Tuning an antibody Fv against a papain-like peptidase domain

The starting design was an antibody Fv of 233 residues, with loops from both VH and VL resting on a surface made largely of loops and a short helical stretch. Its target was a peptidase C1A papain C-terminal domain-containing protein from Euteleostomi, possibly a single domain of it. All structures and binding effects described here were computed, and experiments would be needed to confirm them.

Target sequence: VAITFCLPNGTCHYNPATRAATCSKFVELPYADEAALKDAVANIGPVSVAIDAKQPSFFLYRSGVYDDPRCTGDTNHAVLAIGYGTLDGKDFWLVKNSWGEYFGDKGYIRMSRNKGNHCGIASYGSYPQI

Starting design: VH: DVQLVESGGGLVQPGGSRKLSCSASGFDFSYFLMHWVRQAPEKGLEWVAYIRPESSFSYYADTVKGRFTISRDDPKNTLFLQMTSLRSEDTAMYYCVRNSNSGYDYGMDFWGQGTTLTVSS VL: DIVMTQATSSVPVTPGESVSISCRSSKSVLENDDYNSLYWFLQRPGQSPQLLIYRASNRASGVPDRFSGSGSGTAFTLTISRLEAEDVGVYYCMQLYEHPFTFGAGTKLELK

Predicted starting complex, target first:
Amino acid sequence: VAITFCLPNGTCHYNPATRAATCSKFVELPYADEAALKDAVANIGPVSVAIDAKQPSFFLYRSGVYDDPRCTGDTNHAVLAIGYGTLDGKDFWLVKNSWGEYFGDKGYIRMSRNKGNHCGIASYGSYPQI
Amino acid sequence: DVQLVESGGGLVQPGGSRKLSCSASGFDFSYFLMHWVRQAPEKGLEWVAYIRPESSFSYYADTVKGRFTISRDDPKNTLFLQMTSLRSEDTAMYYCVRNSNSGYDYGMDFWGQGTTLTVSS
Amino acid sequence: DIVMTQATSSVPVTPGESVSISCRSSKSVLENDDYNSLYWFLQRPGQSPQLLIYRASNRASGVPDRFSGSGSGTAFTLTISRLEAEDVGVYYCMQLYEHPFTFGAGTKLELK
């Protein structure tokens, strides 16, 4: 099975042991459109997104829904939006980070959803199209 | 066992350069944000810099910005601090510090023993 | 920059007594009405700093329950009940709320 994905900066990752690995087409989601991101996560699967992860609160996140008003649209870190939901009345994106299982909640962070494109999460969403 | 072992200190002339190293073991170094913190003789603690996992972002105290570079070699479990244009006020014990994640205490939860840099004529 | 102020630089102490150490920040370090990004460290003579309290009130692993932290926003207290001789050293507060990260100047506990 070929597993290929590309980060928002155009960098592609694949398993070279598979014979079908390619860096090909991507679908780029509409800029800052959280509804479009929700549809893609629901109907396609994991979406590569860029976020502002420069705030100290990000690398100190433990649980709950991450909502830091200092977070900006100046994205600087690529992660995967893999789901969405609501916790204690707060809408969130379920985000898989790349810093191992001891980051956040077992490697995940719940980031505020439907709150003005928090941390730029919906700004540069993309997913591969075979 | 978590271990952080700093090295590379010693005596350096003003205006000189020095590279500090920190060897990490007992945890998955590549996943952790790491700091350098220093302490001048008989003085308090001063945060110097940090570097995110994957070397994707670093941040520096104003006192060292432009002169110091923090870096990491994740395959070798090693953190570095490259120092240039050294001044007498850079004389200090330099600590390698892990920033903890879930499953540990939060913040600067593990500190090395330090390596001493002396900047003197 | 957030200035962390520990007004008392040295406190003579006797084992068995209770001691409180104060720390003030020039700006609130309360994260989203949830937790205070305030940390306490002990540096015993000749040793590296050791994390005692994270997020103002949580004891780090292996820290005895005679250590407790309290406070919110801009004013914080570390309390040591039934002080032991091994508790002497310099206590630092630190914030991880915003860049650059800053420490207080330290409060030294020393035996009378």

Residues are numbered sequentially along each chain, not by an antibody scheme, and binder residues are marked VH or VL. Target F59 lay against VH L33, VH Y50, VH N99 and VL F101, while target W99 met VH Y31, VH R52 and VH P53. The third VH loop reached target L60, R62 and Y102 to G104, and the VL loops covered target P56, L60, D67 and R70.

The first variant carried VL E31H, in CDR-L1. The glutamate had formed a salt bridge with target R70 but also sat near the negative charge of target D68. The variant outperformed the start in silico and became the current lead. The histidine lay against target S57 and D68, without the salt bridge. In this background, relief from charge repulsion may have been worth more than the ion pair.

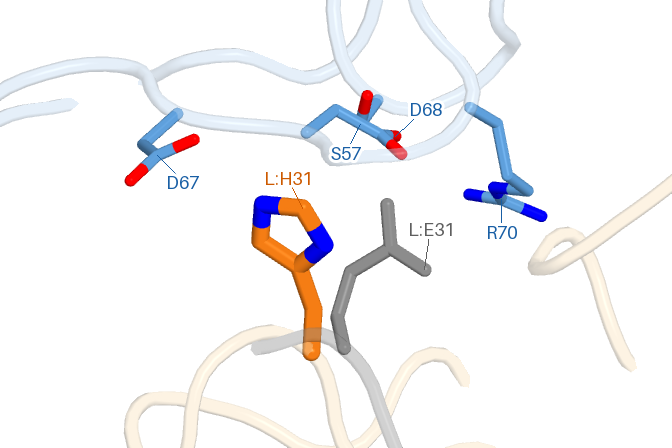
VL E31H is shown with target S57, D67, D68 and R70, the old side chain in gray, the new one in orange and target residues in blue. Each close-up shows one of several predicted models, with close polar atoms joined by dashes; the text counts only contacts that most of the models share.

VH N101D changed a CDR-H3 asparagine that, in the current lead, hydrogen bonded to the backbone of target F59 and Y61 and rested on target F103. Predicted affinity was far lower, and the mutation was dropped. The aspartate only grazed target Y61, Y102 and G104, and VH Y104 came away from target Y102. Aspartate has nearly the shape of asparagine, but its side chain is charged and cannot donate hydrogen bonds, which probably made it a poor partner for this stretch of backbone.

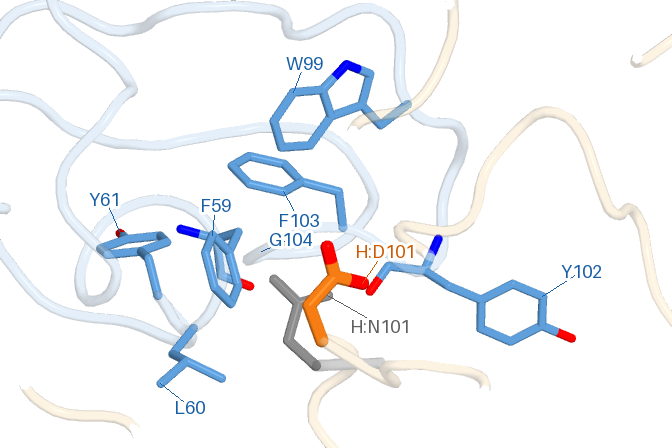
VH N101D is shown among target F59, Y61, Y102, F103 and G104.

VH N101R replaced the same asparagine, with its backbone bonds and its contact with target F103, by a long, positive side chain. This variant ranked lower than the current lead and was set aside. Arginine made only glancing contact with target Y102 and F103, and VH Y104 again lost target Y102. Arginine can donate hydrogen bonds, so size or neutrality seemed to matter as well.

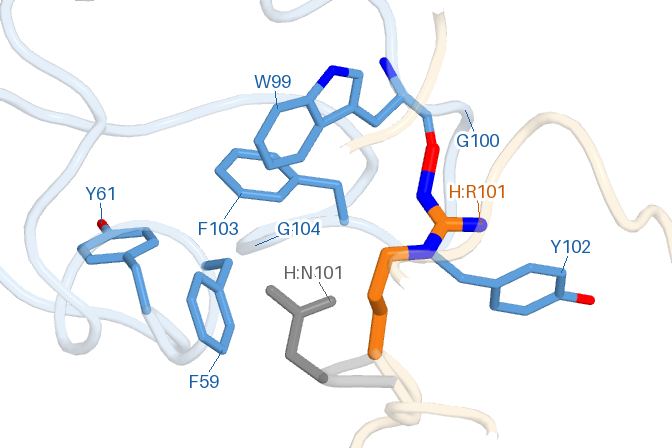
VH N101R is shown near target F59, Y61, Y102 and F103.

In CDR-H2, VH R52Q altered an arginine that bonded to the backbone of target A53 and to both backbone and side chain of target N76, while leaning on target W99. The mutation was predicted to stabilize the complex and joined VL E31H in the current lead. Glutamine kept the contacts with target A53 and W99, and the backbone of VH S56 now bonded to target N76, although VH N101 lost its bond to target F59. A shorter, neutral side chain may have let the loop settle while doing much of the same work.

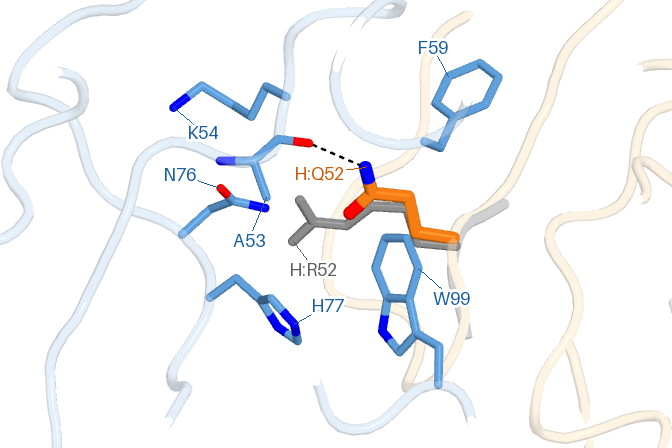
VH R52Q is shown with target A53, N76 and W99.

VH N101D was then tried in this new background, where the asparagine's main contact was with target F103. It underperformed in silico and was not kept. The aspartate merely brushed target Y102. The result again suggested that a charge was poorly accommodated here, even with the bond to target F59 already absent.

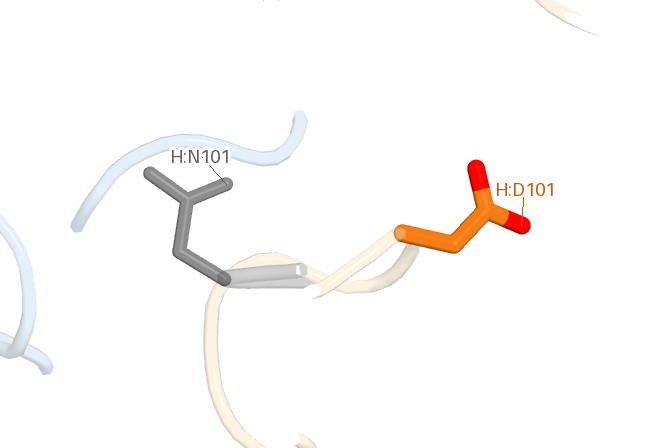
VH N101D is shown with the old binder laid onto the new pose and no target residue close enough to be drawn.

VL E98S shortened a CDR-L3 glutamate that lay at the fringe of target P56 and R70. The change was predicted to be harmless but brought no gain, so the current lead stayed. Serine made the same faint contacts, suggesting that the negative charge contributed little.

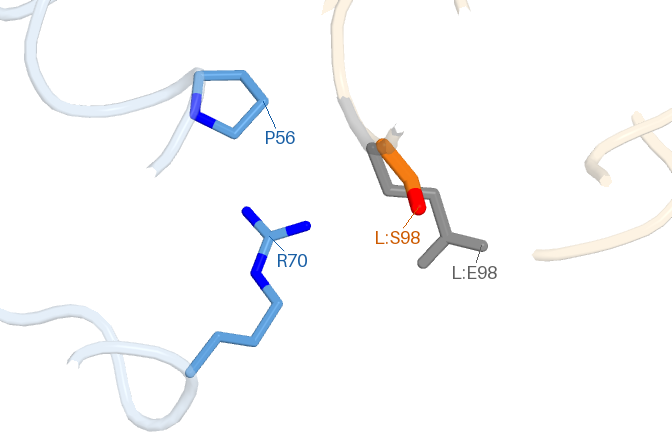
VL E98S is shown beside target P56 and R70.

VH G103E added a side chain at a CDR-H3 glycine that had no lasting contact with the target. Predicted affinity was higher, and the mutation was carried forward with the earlier two. The backbones of VH E103 and VH S102 now hydrogen bonded to target R62, and VH N101 regained its bond to target F59. VL R55 no longer held its positive charge close to that of target R62, while VL H31 lost contact with target S57. Since the new bonds to target R62 used backbone atoms, replacing the flexible glycine may have favored a useful loop shape, with the negative charge perhaps helping near the arginines.

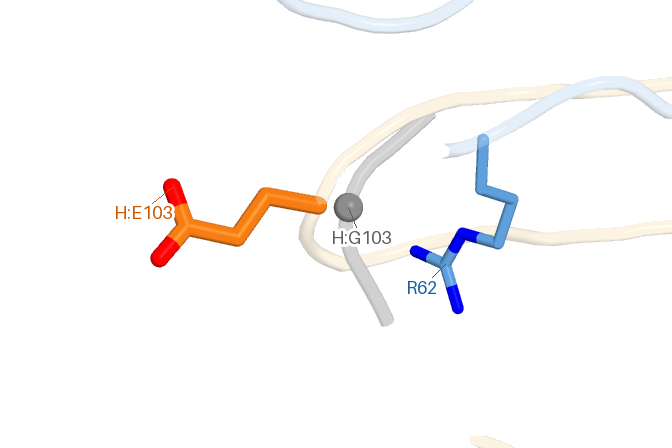
VH G103E is shown with target R62.

VL F101V exchanged the CDR-L3 ring that lay against target P56 and F59 for a small branched side chain. The variant ranked lower, and phenylalanine was retained. Valine had no persistent contact with the target. Neighboring contacts shifted: VL L96 reached target F59, VH Y106 traded its bond to the backbone of target L60 for one to target R62, and VH S102 lost its bond to target R62. These adjustments apparently could not replace a large ring against the helix.

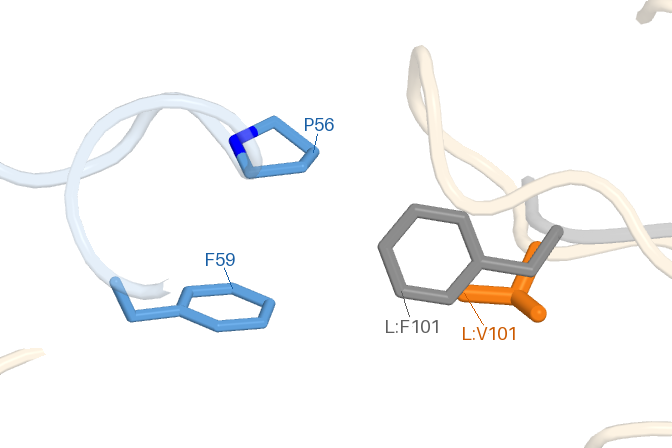
VL F101V is shown with target P56 and F59.

In CDR-H1, VH Y31H replaced a tyrosine resting on target W99 and G100. Predicted affinity was about the same, and the current lead kept its tyrosine. Histidine covered the same residues, so a flat ring of either kind seemed sufficient.

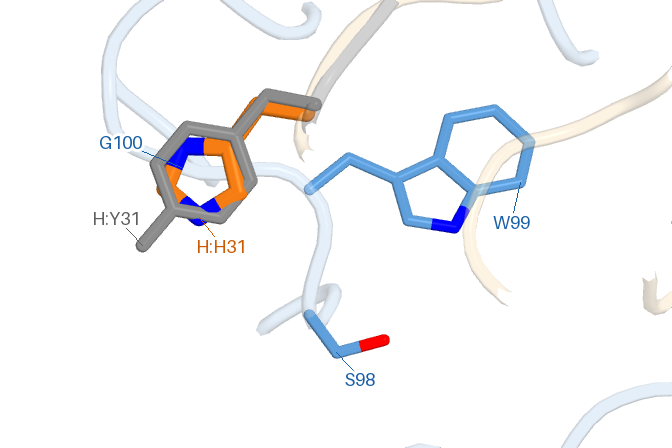
VH Y31H is shown beside target S98, W99 and G100.

VH L33F enlarged another CDR-H1 residue, a leucine in contact with target F59. It was predicted to be harmful and was discarded. The phenylalanine touched both target F59 and W99, but VH N99 lost its contact with target F59. The added bulk probably disturbed an already close fit, so reaching more of the target brought no benefit.

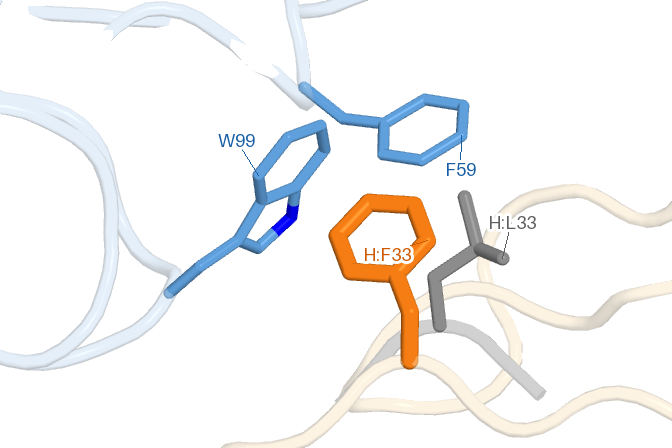
VH L33F is shown with target F59 and W99.

VH P53W put tryptophan in place of the CDR-H2 proline that sat against target W99. This variant ranked far below the current lead and went no further. The new ring contacted target F59 and W99, but VH Q52 came off target W99 and VH S56 lost its bond to target N76. Crowding, the loss of proline's backbone constraint, or both may have upset the loop.

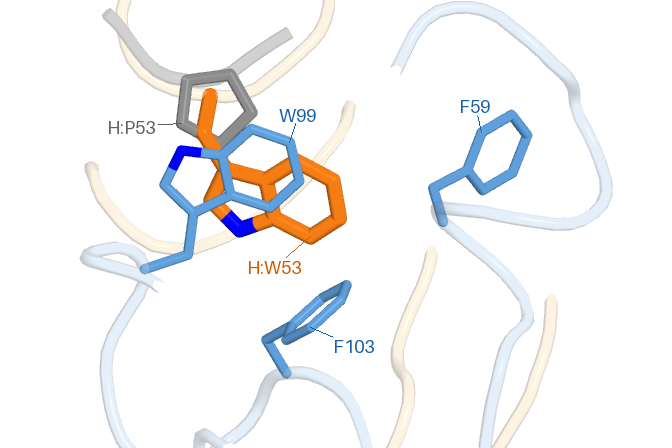
VH P53W is shown with target F59, W99 and F103.

VH Y50F removed only the hydroxyl from a CDR-H2 tyrosine lying against target F59. The mutation was predicted to destabilize the complex greatly, and tyrosine stayed. Phenylalanine held no consistent target contact, and VH N101 lost its bond to the backbone of target F59. The hydroxyl may have helped position the ring, but it had shown no hydrogen bond to the target, and the contacts did not fully explain so large an effect.

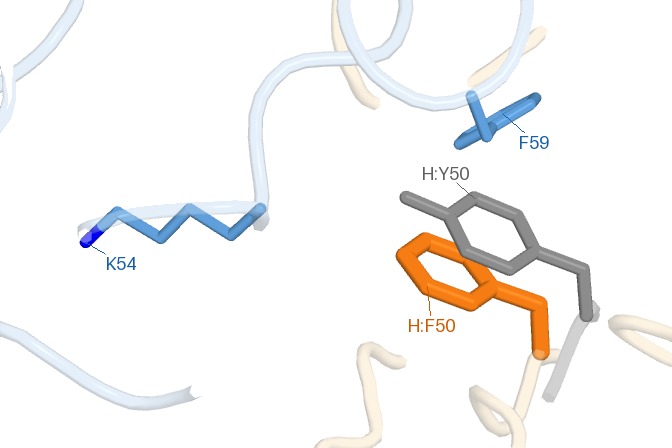
VH Y50F is shown near target K54 and F59.

VL E98Q returned to the glutamate that skimmed target P56 and R70, this time substituting its neutral amide. The variant underperformed in silico and was not adopted. Glutamine touched the same residues just as lightly, but across the interface VH N101, VH S102 and VH Y106 lost hydrogen bonds to target F59, R62 and L60, respectively. Serine had been tolerated in an earlier background, so charge loss alone was an uncertain explanation, and the local contacts offered no other.

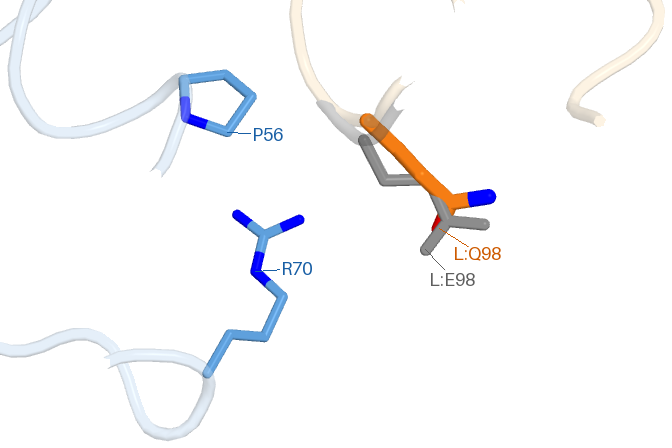
VL E98Q is shown beside target P56 and R70.

VL H31E restored the original glutamate in CDR-L1, where histidine now bonded to the backbone of target D67 and rested on target D68. It ranked about level with the current lead, which kept histidine. Glutamate recovered the salt bridge with target R70 and hydrogen bonded to target S57, but again lay near the like charge of target D68. These effects may have balanced, implying that histidine's earlier advantage depended on the surrounding sequence.

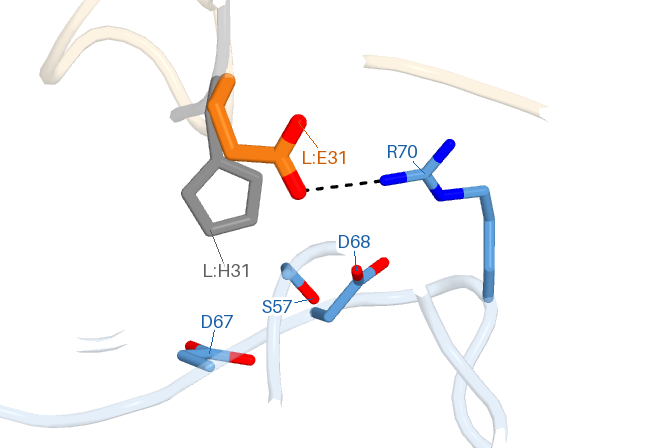
VL H31E is shown with target S57, D67, D68 and R70.

VH F57E placed an acid where a CDR-H2 phenylalanine had lain along target K54. Predicted affinity hardly changed, and the mutation was not taken up. Glutamate still lay along target K54 and added a hydrogen bond to target N76, while VH E54 and VH S56 lost their bonds to target S98 and N76, respectively. The gains and losses plausibly cancelled.

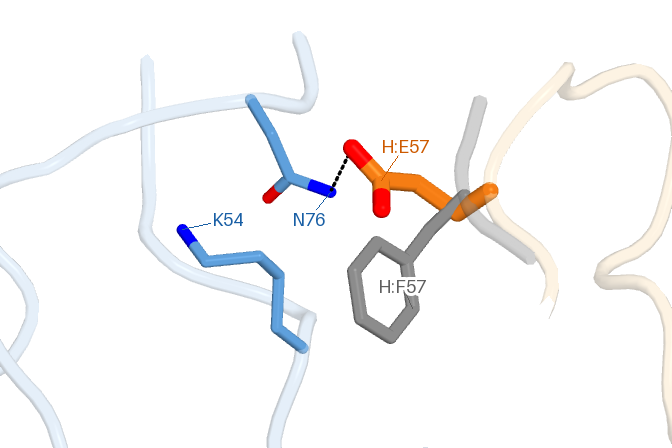
VH F57E is shown with target K54 and N76.

The best design overall combined VL E31H, VH R52Q and VH G103E. It ranked far higher than the start, and its interface was predicted with confidence.

Final design: VH: DVQLVESGGGLVQPGGSRKLSCSASGFDFSYFLMHWVRQAPEKGLEWVAYIQPESSFSYYADTVKGRFTISRDDPKNTLFLQMTSLRSEDTAMYYCVRNSNSEYDYGMDFWGQGTTLTVSS VL: DIVMTQATSSVPVTPGESVSISCRSSKSVLHNDDYNSLYWFLQRPGQSPQLLIYRASNRASGVPDRFSGSGSGTAFTLTISRLEAEDVGVYYCMQLYEHPFTFGAGTKLELK

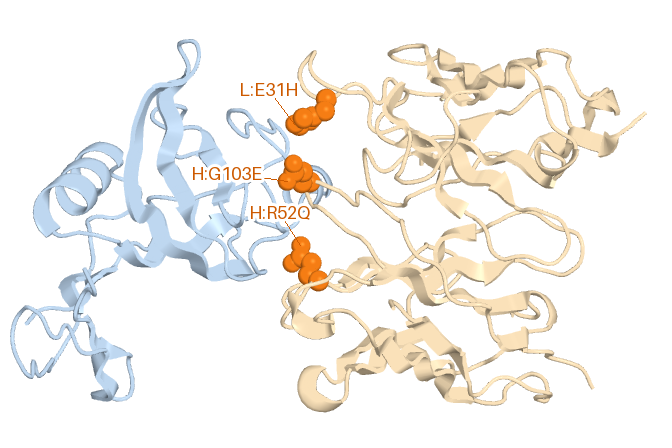
The whole final complex is shown with the target in pale blue, the binder in pale orange and the side chains that differ from the start as orange spheres.

Taken together, the predictions favored a binder that fitted closely around target P56, F59 and W99. That meant tyrosine at VH 50, a large ring at VL 101, and compact nonpolar residues such as leucine at VH 33 and proline at VH 53. Around this core they favored neutral amides, with asparagine at VH 101 and glutamine at VH 52 bonding to the target backbone, and glutamate over glycine at VH 103, where the loop backbone engaged target R62. There was more latitude at VH 31, which accepted either ring tried, at VH 57, which accepted an acid, and at VL 31, where histidine and glutamate ended up comparable. The changes the predictions argued against were a charge of either sign at VH 101, extra bulk at VH 33 or VH 53, loss of the hydroxyl at VH 50, a small side chain at VL 101 and, for unclear reasons, glutamine at VL 98.